A methionine on one of DivK's helices lies among the aromatic side chains of a nanobody, a turn away from a glutamate that offers a polar foothold. DivK is a bacterial response regulator involved in the cell cycle, and the site examined here combines helical surface with a nearby loop. The structures are models, so read every effect on binding as a prediction rather than a measurement.

Target sequence: MKKILVAEDDELNRMVIKEMLALIVPNVNIEIVDNGLEAYLKLKENSYDLILTDIDMPKLDGRELLKKVKGELHLNIPIICVTAFAVTGDKERLLLEGFDDYLSKPIDMNKLGEVIRKFLGENID

Starting nanobody: QVQLQESGGGLVQAGGSLRLSCAASEHIDGLLFTGWFRQAPGKEREFVAAIAKNTGSTYYADSVKGRFTISRDNAKRTQYLQMSSLKPEDTAVYYCAAIVLVRRGGPIIFEVYWGQGTQVTVSS

A model of the two together, with the target as the first chain:
Amino acid sequence: MKKILVAEDDELNRMVIKEMLALIVPNVNIEIVDNGLEAYLKLKENSYDLILTDIDMPKLDGRELLKKVKGELHLNIPIICVTAFAVTGDKERLLLEGFDDYLSKPIDMNKLGEVIRKFLGENID
Amino acid sequence: QVQLQESGGGLVQAGGSLRLSCAASEHIDGLLFTGWFRQAPGKEREFVAAIAKNTGSTYYADSVKGRFTISRDNAKRTQYLQMSSLKPEDTAVYYCAAIVLVRRGGPIIFEVYWGQGTQVTVSS
């Protein structure tokens, strides 16, 4: 069974993304945390197939989380940033920083489905 | 258009209880959640509680956990917020909310539909 870790500090957005994912991939395990430190702690103790993370989070932000995932924990898990930034250049910079892809807020359910299929495969069950 | 109608607000002494109700005028296509937000004078509107349509999962703001309980009666298209151990800090206008997936051209995003609000006043 595939597992997705979601780090999102806004309560409404956490609820929405959880329910969107339940509709898109009902057979995937979804774990949601409200900050980057909790995400990092989960990653130290558990295995995940995909990480969705906000950029701006308390305690440990999404860029710091990226560095811990890739540089400290040496995990090859795809890490997708979720961002309110819509300016061209910011998206390209996030990819150059090492994020594997991005999602803009407000989250488009179609785009979320596309990202999930891209990194977890089209036959997710 | 869907209408959300709140009821059950009022004046209560600290430590008391109130039950808020919110009824939808018709079926809501694309509904993800029904829930409550509140706004105290001079403050921004803040999340209180929600219940997911499909999963039945409940969500609470930290400030109300253990004191408030949200539930839903699908047959009546009505959701309830049972408020217990009320504090003066709970004084606010409480807004019923429906969080709905909508198609906007091509994207499918969420939007929030609001009720008119009901006043809850907790006296010391």
């Amino acid at each position: 069974m595939k597992k997705i870790l979601v780090a999102e500090d806004d309560e409404l957005n956490r609820m929405v993304i959880k329910e969107m994912l339940a509709l898109i991939v009902p057979n995937v395990n979804i774990e949601i945390v409200d900050n980057g430190l909790e995400a990092y702690l989960k990653l130290k103790e558990n295995s995940y197939d995909l990480i969705l993370t906000d950029i701006d989070m308390p305690k440990l932000d999404g860029r710091e989380l990226l560095k811990k995932v890739k540089g400290e924990l040496h995990l090859n898990i795809p890490i997708i940033c979720v961002t309110a930034f819509a300016v061209t250049g910011d998206k390209e910079r996030l990819l150059l920083e090492g994020f594997d892809d991005y999602l803009s807020k407000p989250i488009d359910m179609n785009k979320l489905g596309e990202v999930i299929r891209k990194f977890l495969g089209e036959n997710i069950d | 258009q869907v209408q959300l109608q709140e009821s059950g607000g009022g004046l209560v002494q600290a430590g008391g209880s109130l039950r808020l109700s919110c009824a939808a005028s018709e079926h809501i296509d694309g509904l993800l959640f029904t829930g409550w937000f509140r706004q105290a004078p001079g403050k921004e509107r803040e999340f209180v509680a929600a219940i997911a349509k499909n999963t039945g999962s409940t969500y609470y703001a930290d400030s109300v956990k253990g004191r408030f309980t949200i539930s839903r009666d699908n047959a009546k298209r009505t959701q309830y917020l049972q408020m217990s151990s009320l504090k003066p800090e709970d004084t606010a206008v409480y807004y019923c909310a429906a969080i709905v997936l909508v198609r906007r051209g091509g994207p499918i995003i969420f939007e929030v539909y609001w009720g008119q609000g009901t006043q809850v006043t907790v006296s010391s």

Residues are numbered sequentially along each chain, without an antibody numbering scheme. The methionine, target M15, is covered by binder F33, F47, A50 and Y59, while the glutamate, target E19, accepts a hydrogen bond from binder T55. In the binder's CDR3, I108 forms backbone hydrogen bonds with target D108 and M109, and F110 rests on target L12 and V16. Each trial alters the binder and is compared with the baseline, the best design up to that point.

## Trial 1: L32I

The CDR1 substitution L32I scores level with the baseline. Leucine packs against target V16, and isoleucine touches E19 as well. However, binder F33 loses V16, and binder A52 and T55 lose their contacts with E19, including the hydrogen bond. The gain and losses may cancel, and L32 stays.

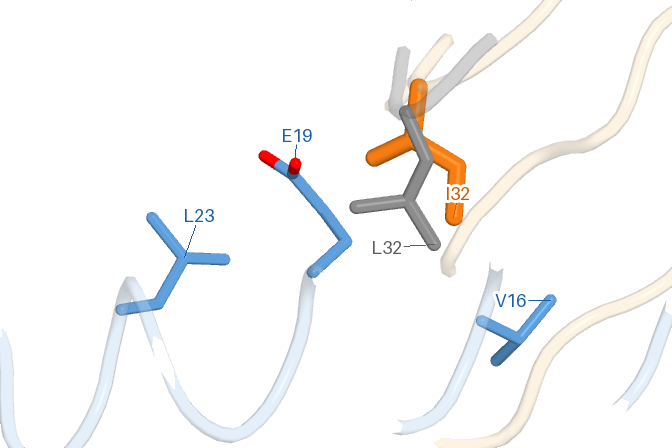
L32I beside target V16, E19 and L23, with the old side chain gray, the new one orange and target residues blue. The close-ups each come from a single predicted structure, whose polar contacts are dashed; the text counts only contacts that most of the models share.

## Trial 2: P107R

For P107R, in CDR3, the predicted effect is positive. Both residues pack against target D108, and no salt bridge appears, so the contacts do not explain the gain. One possibility is that removing the proline ring relaxes the backbone next to binder I108. R107 joins the baseline.

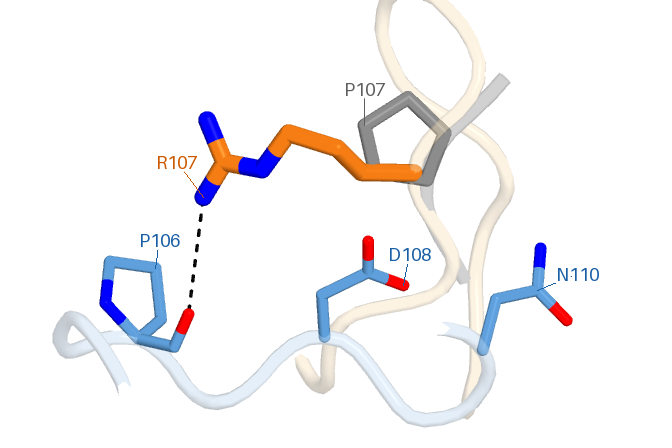
P107R with target P106, D108 and N110.

## Trial 3: Y59F and I108L

Together, Y59F and I108L score below the baseline. In CDR2, F59 keeps tyrosine's contact with target M15 and adds K18. In CDR3, L108 preserves the backbone hydrogen bonds and the packing on target M109, but no longer packs against N110. Moving the side-chain branch may spoil the fit, although this pair alone cannot assign the blame. Neither substitution is kept.

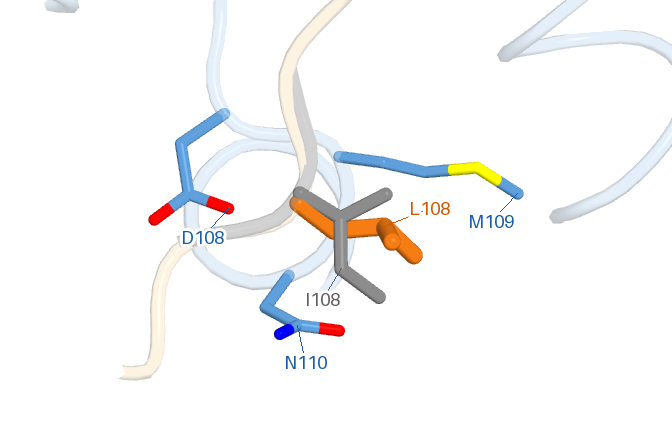
I108L with target D108, M109 and N110.

## Trial 4: I108N

I108N has a strongly negative predicted effect. The backbone hydrogen bonds survive, but asparagine replaces the packing on target M109 and N110 with a hydrogen bond to N110. Binder L101 now touches M109. A polar group must shed water to join an interface, and the new bond probably cannot repay both that cost and the lost nonpolar contact. Isoleucine remains.

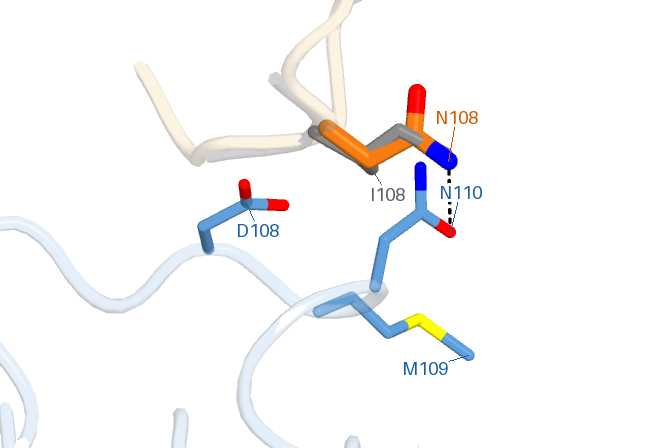
I108N near target D108, M109 and N110.

## Trial 5: L32E and F110I

The design carrying L32E and F110I scores far below the baseline. Originally, L32 packs on target V16, and F110 on L12 and V16. The variant cannot be placed reliably on the target, so its contacts are unknown. A charge beside this hydrophobic patch and the loss of an aromatic ring are both plausible liabilities, and the pair is discarded.

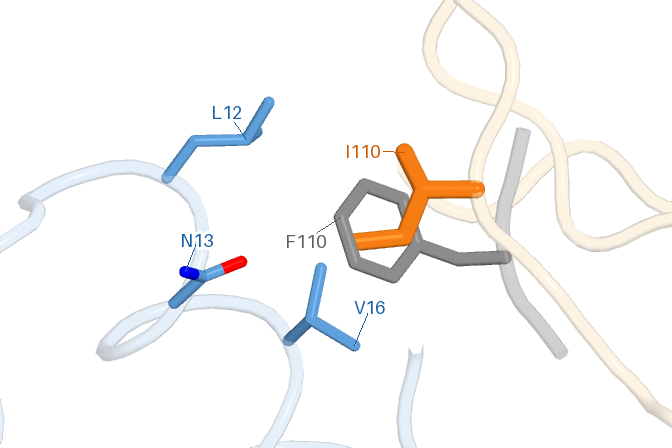
F110I with target L12, N13 and V16.

## Trial 6: I109F

With I109F in CDR3, the predicted effect is sharply negative. Phenylalanine touches target P106 and D108 just as isoleucine does, leaving the drop unexplained by contacts. The larger, flat ring may fit poorly against the target loop. I109 is retained.

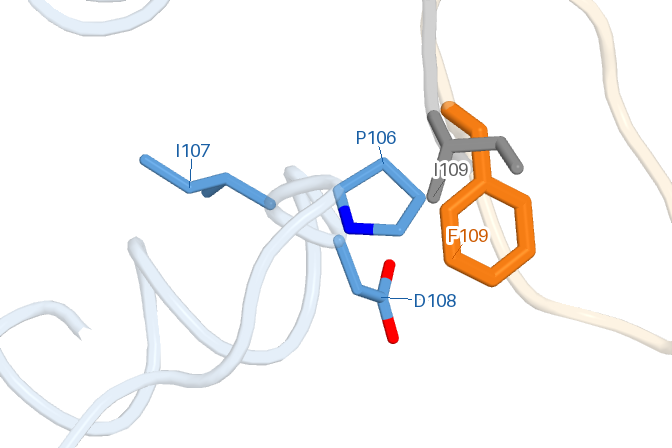
I109F against target P106, I107 and D108.

## Trial 7: R107A

R107A leaves the score essentially unchanged. Alanine still packs against target D108, although it has neither arginine's length nor its charge. This suggests that the gain in trial 2 owes more to losing proline than to electrostatic attraction. The baseline keeps R107.

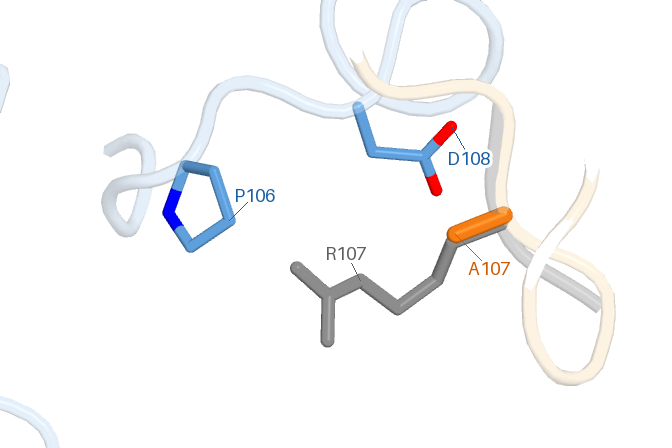
R107A beside target P106 and D108.

## Trial 8: A50L and I108F

Combining A50L with I108F gives a design that scores far below the baseline. In CDR2, L50 meets target M15 as alanine does. F108 retains the backbone hydrogen bonds and target M109 but loses N110, and binder R107 comes away from target D108. Both side chains grow, so either could crowd the interface. Both are dropped.

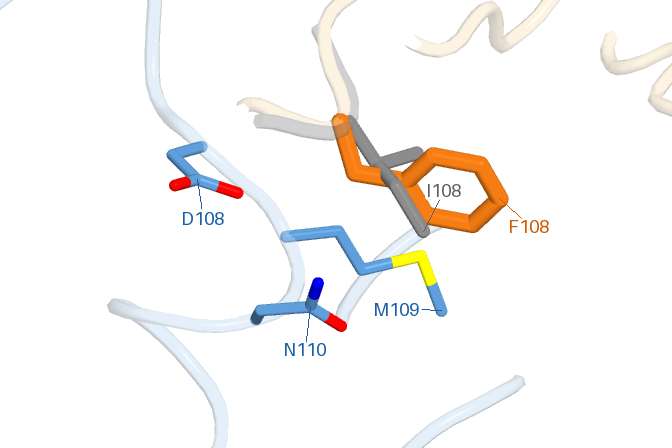
I108F with target D108, M109 and N110.

## Trial 9: N54Y and R107W

The predicted effect of N54Y with R107W is strongly negative. In CDR2, N54 only grazes target L23, and tyrosine finds no stable partner. W107 packs on target D108, as arginine does. The added aromatic bulk brings no new contact, but the source of the penalty is unclear. The baseline stands.

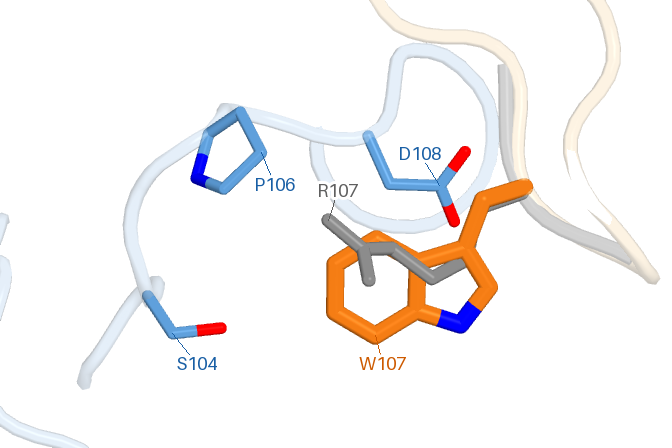
R107W near target S104, P106 and D108.

## Trial 10: L32P and F33W

L32P and F33W, neighbors in CDR1, together score far below the baseline. Proline gives up leucine's packing on target V16, while tryptophan keeps phenylalanine's contacts with M15, V16 and E19. Binder D62 also approaches target D34, bringing negative charges together. Lost packing, a distorted loop or repulsion could each contribute, and neither substitution is adopted.

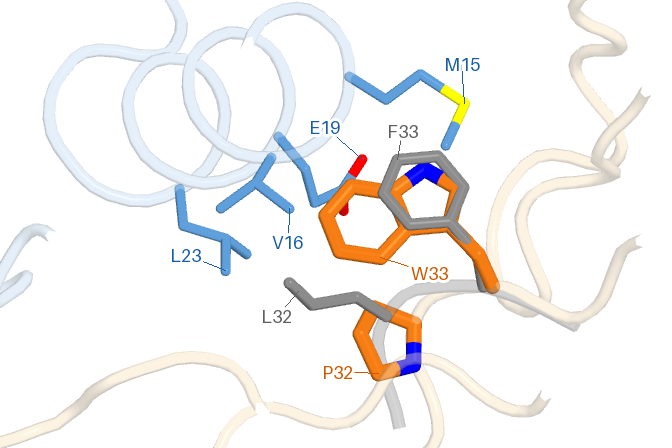
L32P and F33W with target M15, V16, E19 and L23.

## Trial 11: Y59F

On its own, Y59F has a neutral predicted effect. The ring still covers target M15 and also touches K18, so the hydroxyl appears dispensable in this baseline. This points to I108L as the likely cause of the decline in trial 3. Y59 stays.

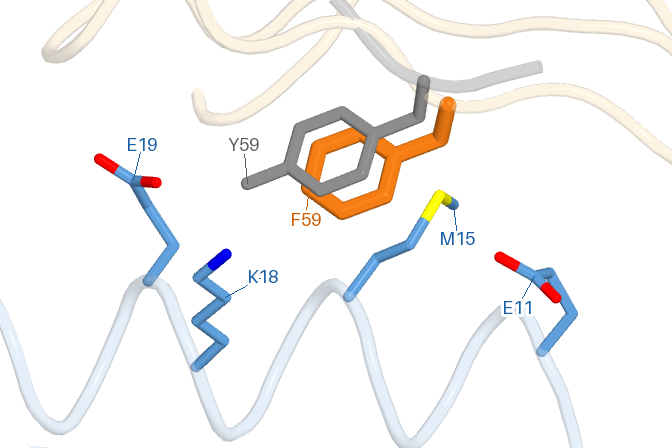
Y59F with target E11, M15, K18 and E19.

## Trial 12: G106R and R107K

G106R paired with R107K scores about the same as the baseline. Glycine makes only marginal contact with target N110 in the current model, whereas R106 forms a backbone hydrogen bond to it. K107 maintains the packing on target D108. The extra positive charge brings no evident advantage, and the pair is not carried forward.

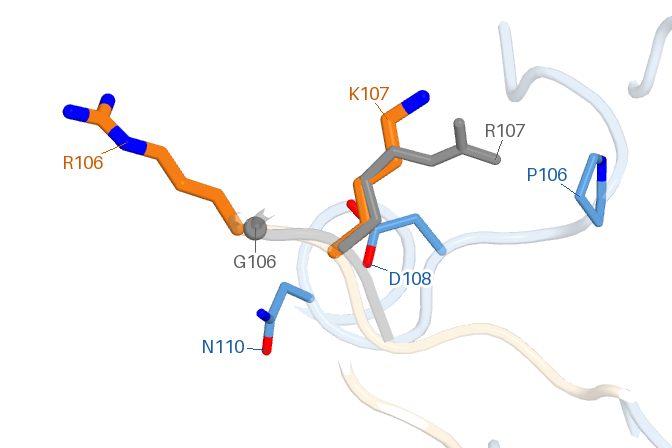
G106R and R107K beside target P106, D108 and N110.

## Trial 13: I109L and F110I

For I109L with F110I, the predicted effect is negative. L109 keeps target D108 but loses P106, and I110 keeps target V16 but loses L12. Binder I99 also leaves L12, and binder A50 leaves M15. New packing by binder N54 on target L23 and binder L101 on target M109 apparently fails to compensate. The original residues remain.

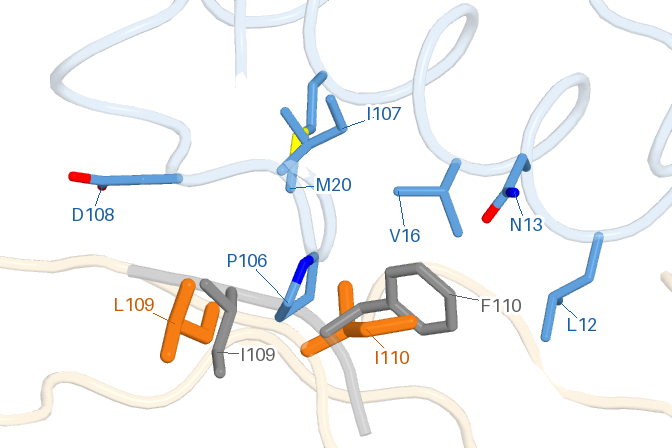
I109L and F110I with target L12, N13, V16, M20, P106, I107 and D108.

## Trial 14: R107I

R107I scores far below the baseline. Packing on target D108 persists, so the contacts offer no explanation. Alanine is tolerated here, which argues against lost charge as the cause. Isoleucine branches at its beta carbon and, like proline, is bulky close to the backbone, which may hinder this loop. Arginine is kept.

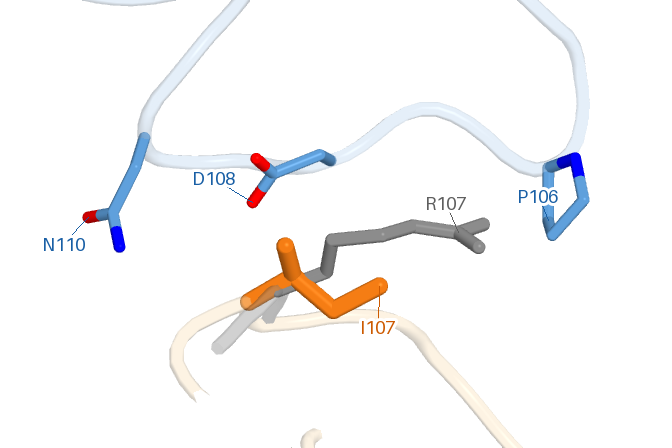
R107I with target P106, D108 and N110.

## Trial 15: N54H and S57R

The CDR2 pair N54H and S57R scores above the baseline. Histidine turns a glancing contact with target L23 into packing. Serine has no steady partner, but R57 forms a salt bridge with target E19 and packs along K18, despite their like charges. Binder F33 also gains target L12, and binder Y59 gains E19. The salt bridge and added packing plausibly outweigh the repulsion, though neither substitution can be credited alone. Both enter the baseline.

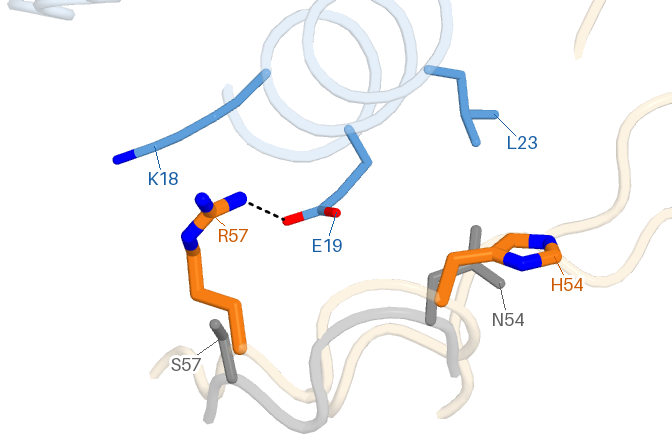
N54H and S57R with target K18, E19 and L23.

## Trial 16: F33L

F33L has a positive predicted effect. In the current baseline, phenylalanine packs on target L12, M15 and V16, whereas leucine covers M15, V16 and E19. The smaller, more flexible side chain may settle more easily against the helix, while binder I99 and F110 continue to cover L12. The substitution is kept.

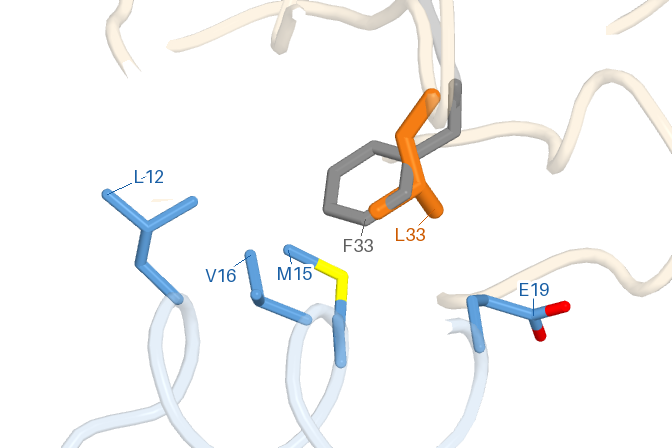
F33L against target L12, M15, V16 and E19.

## The resulting design

The best design carries F33L, N54H, S57R and P107R. It scores far above the starting nanobody, and its interface is modeled with confidence.

Final nanobody: QVQLQESGGGLVQAGGSLRLSCAASEHIDGLLLTGWFRQAPGKEREFVAAIAKHTGRTYYADSVKGRFTISRDNAKRTQYLQMSSLKPEDTAVYYCAAIVLVRRGGRIIFEVYWGQGTQVTVSS

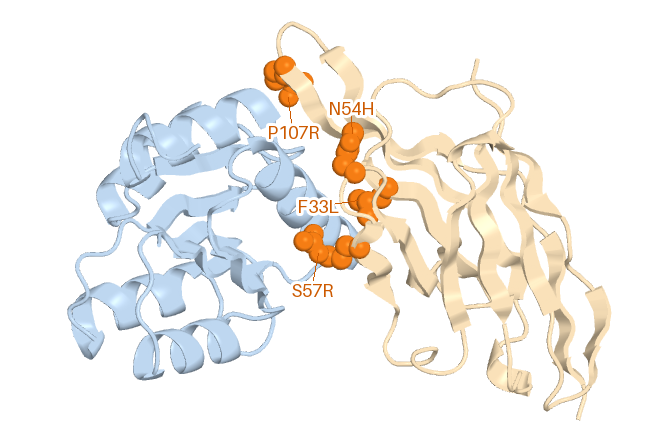
The final complex, with the target pale blue, the binder pale orange and side chains that differ from the start as orange spheres.

On the helical surface, the predictions favor nonpolar cover for target L12, M15 and V16: leucine at binder positions 32 and 33, with F47, A50, I99, F110 and a ring at 59. At the edge of this patch, they favor binder R57 paired with target E19, together with binder H54 against target L23.

Along target P106 to N110, the models prefer backbone hydrogen bonding supported by isoleucine at binder positions 108 and 109. Binder position 107 accepts arginine, alanine or, in the pair tested, lysine, while proline and isoleucine fare worse. The predictions discourage a polar residue at binder 108 and a ring at 109. Less certainly, because the evidence comes from paired substitutions, they also discourage charge or proline at binder 32, added bulk at 33, 50, 107 or 108, and removal of the ring at 110.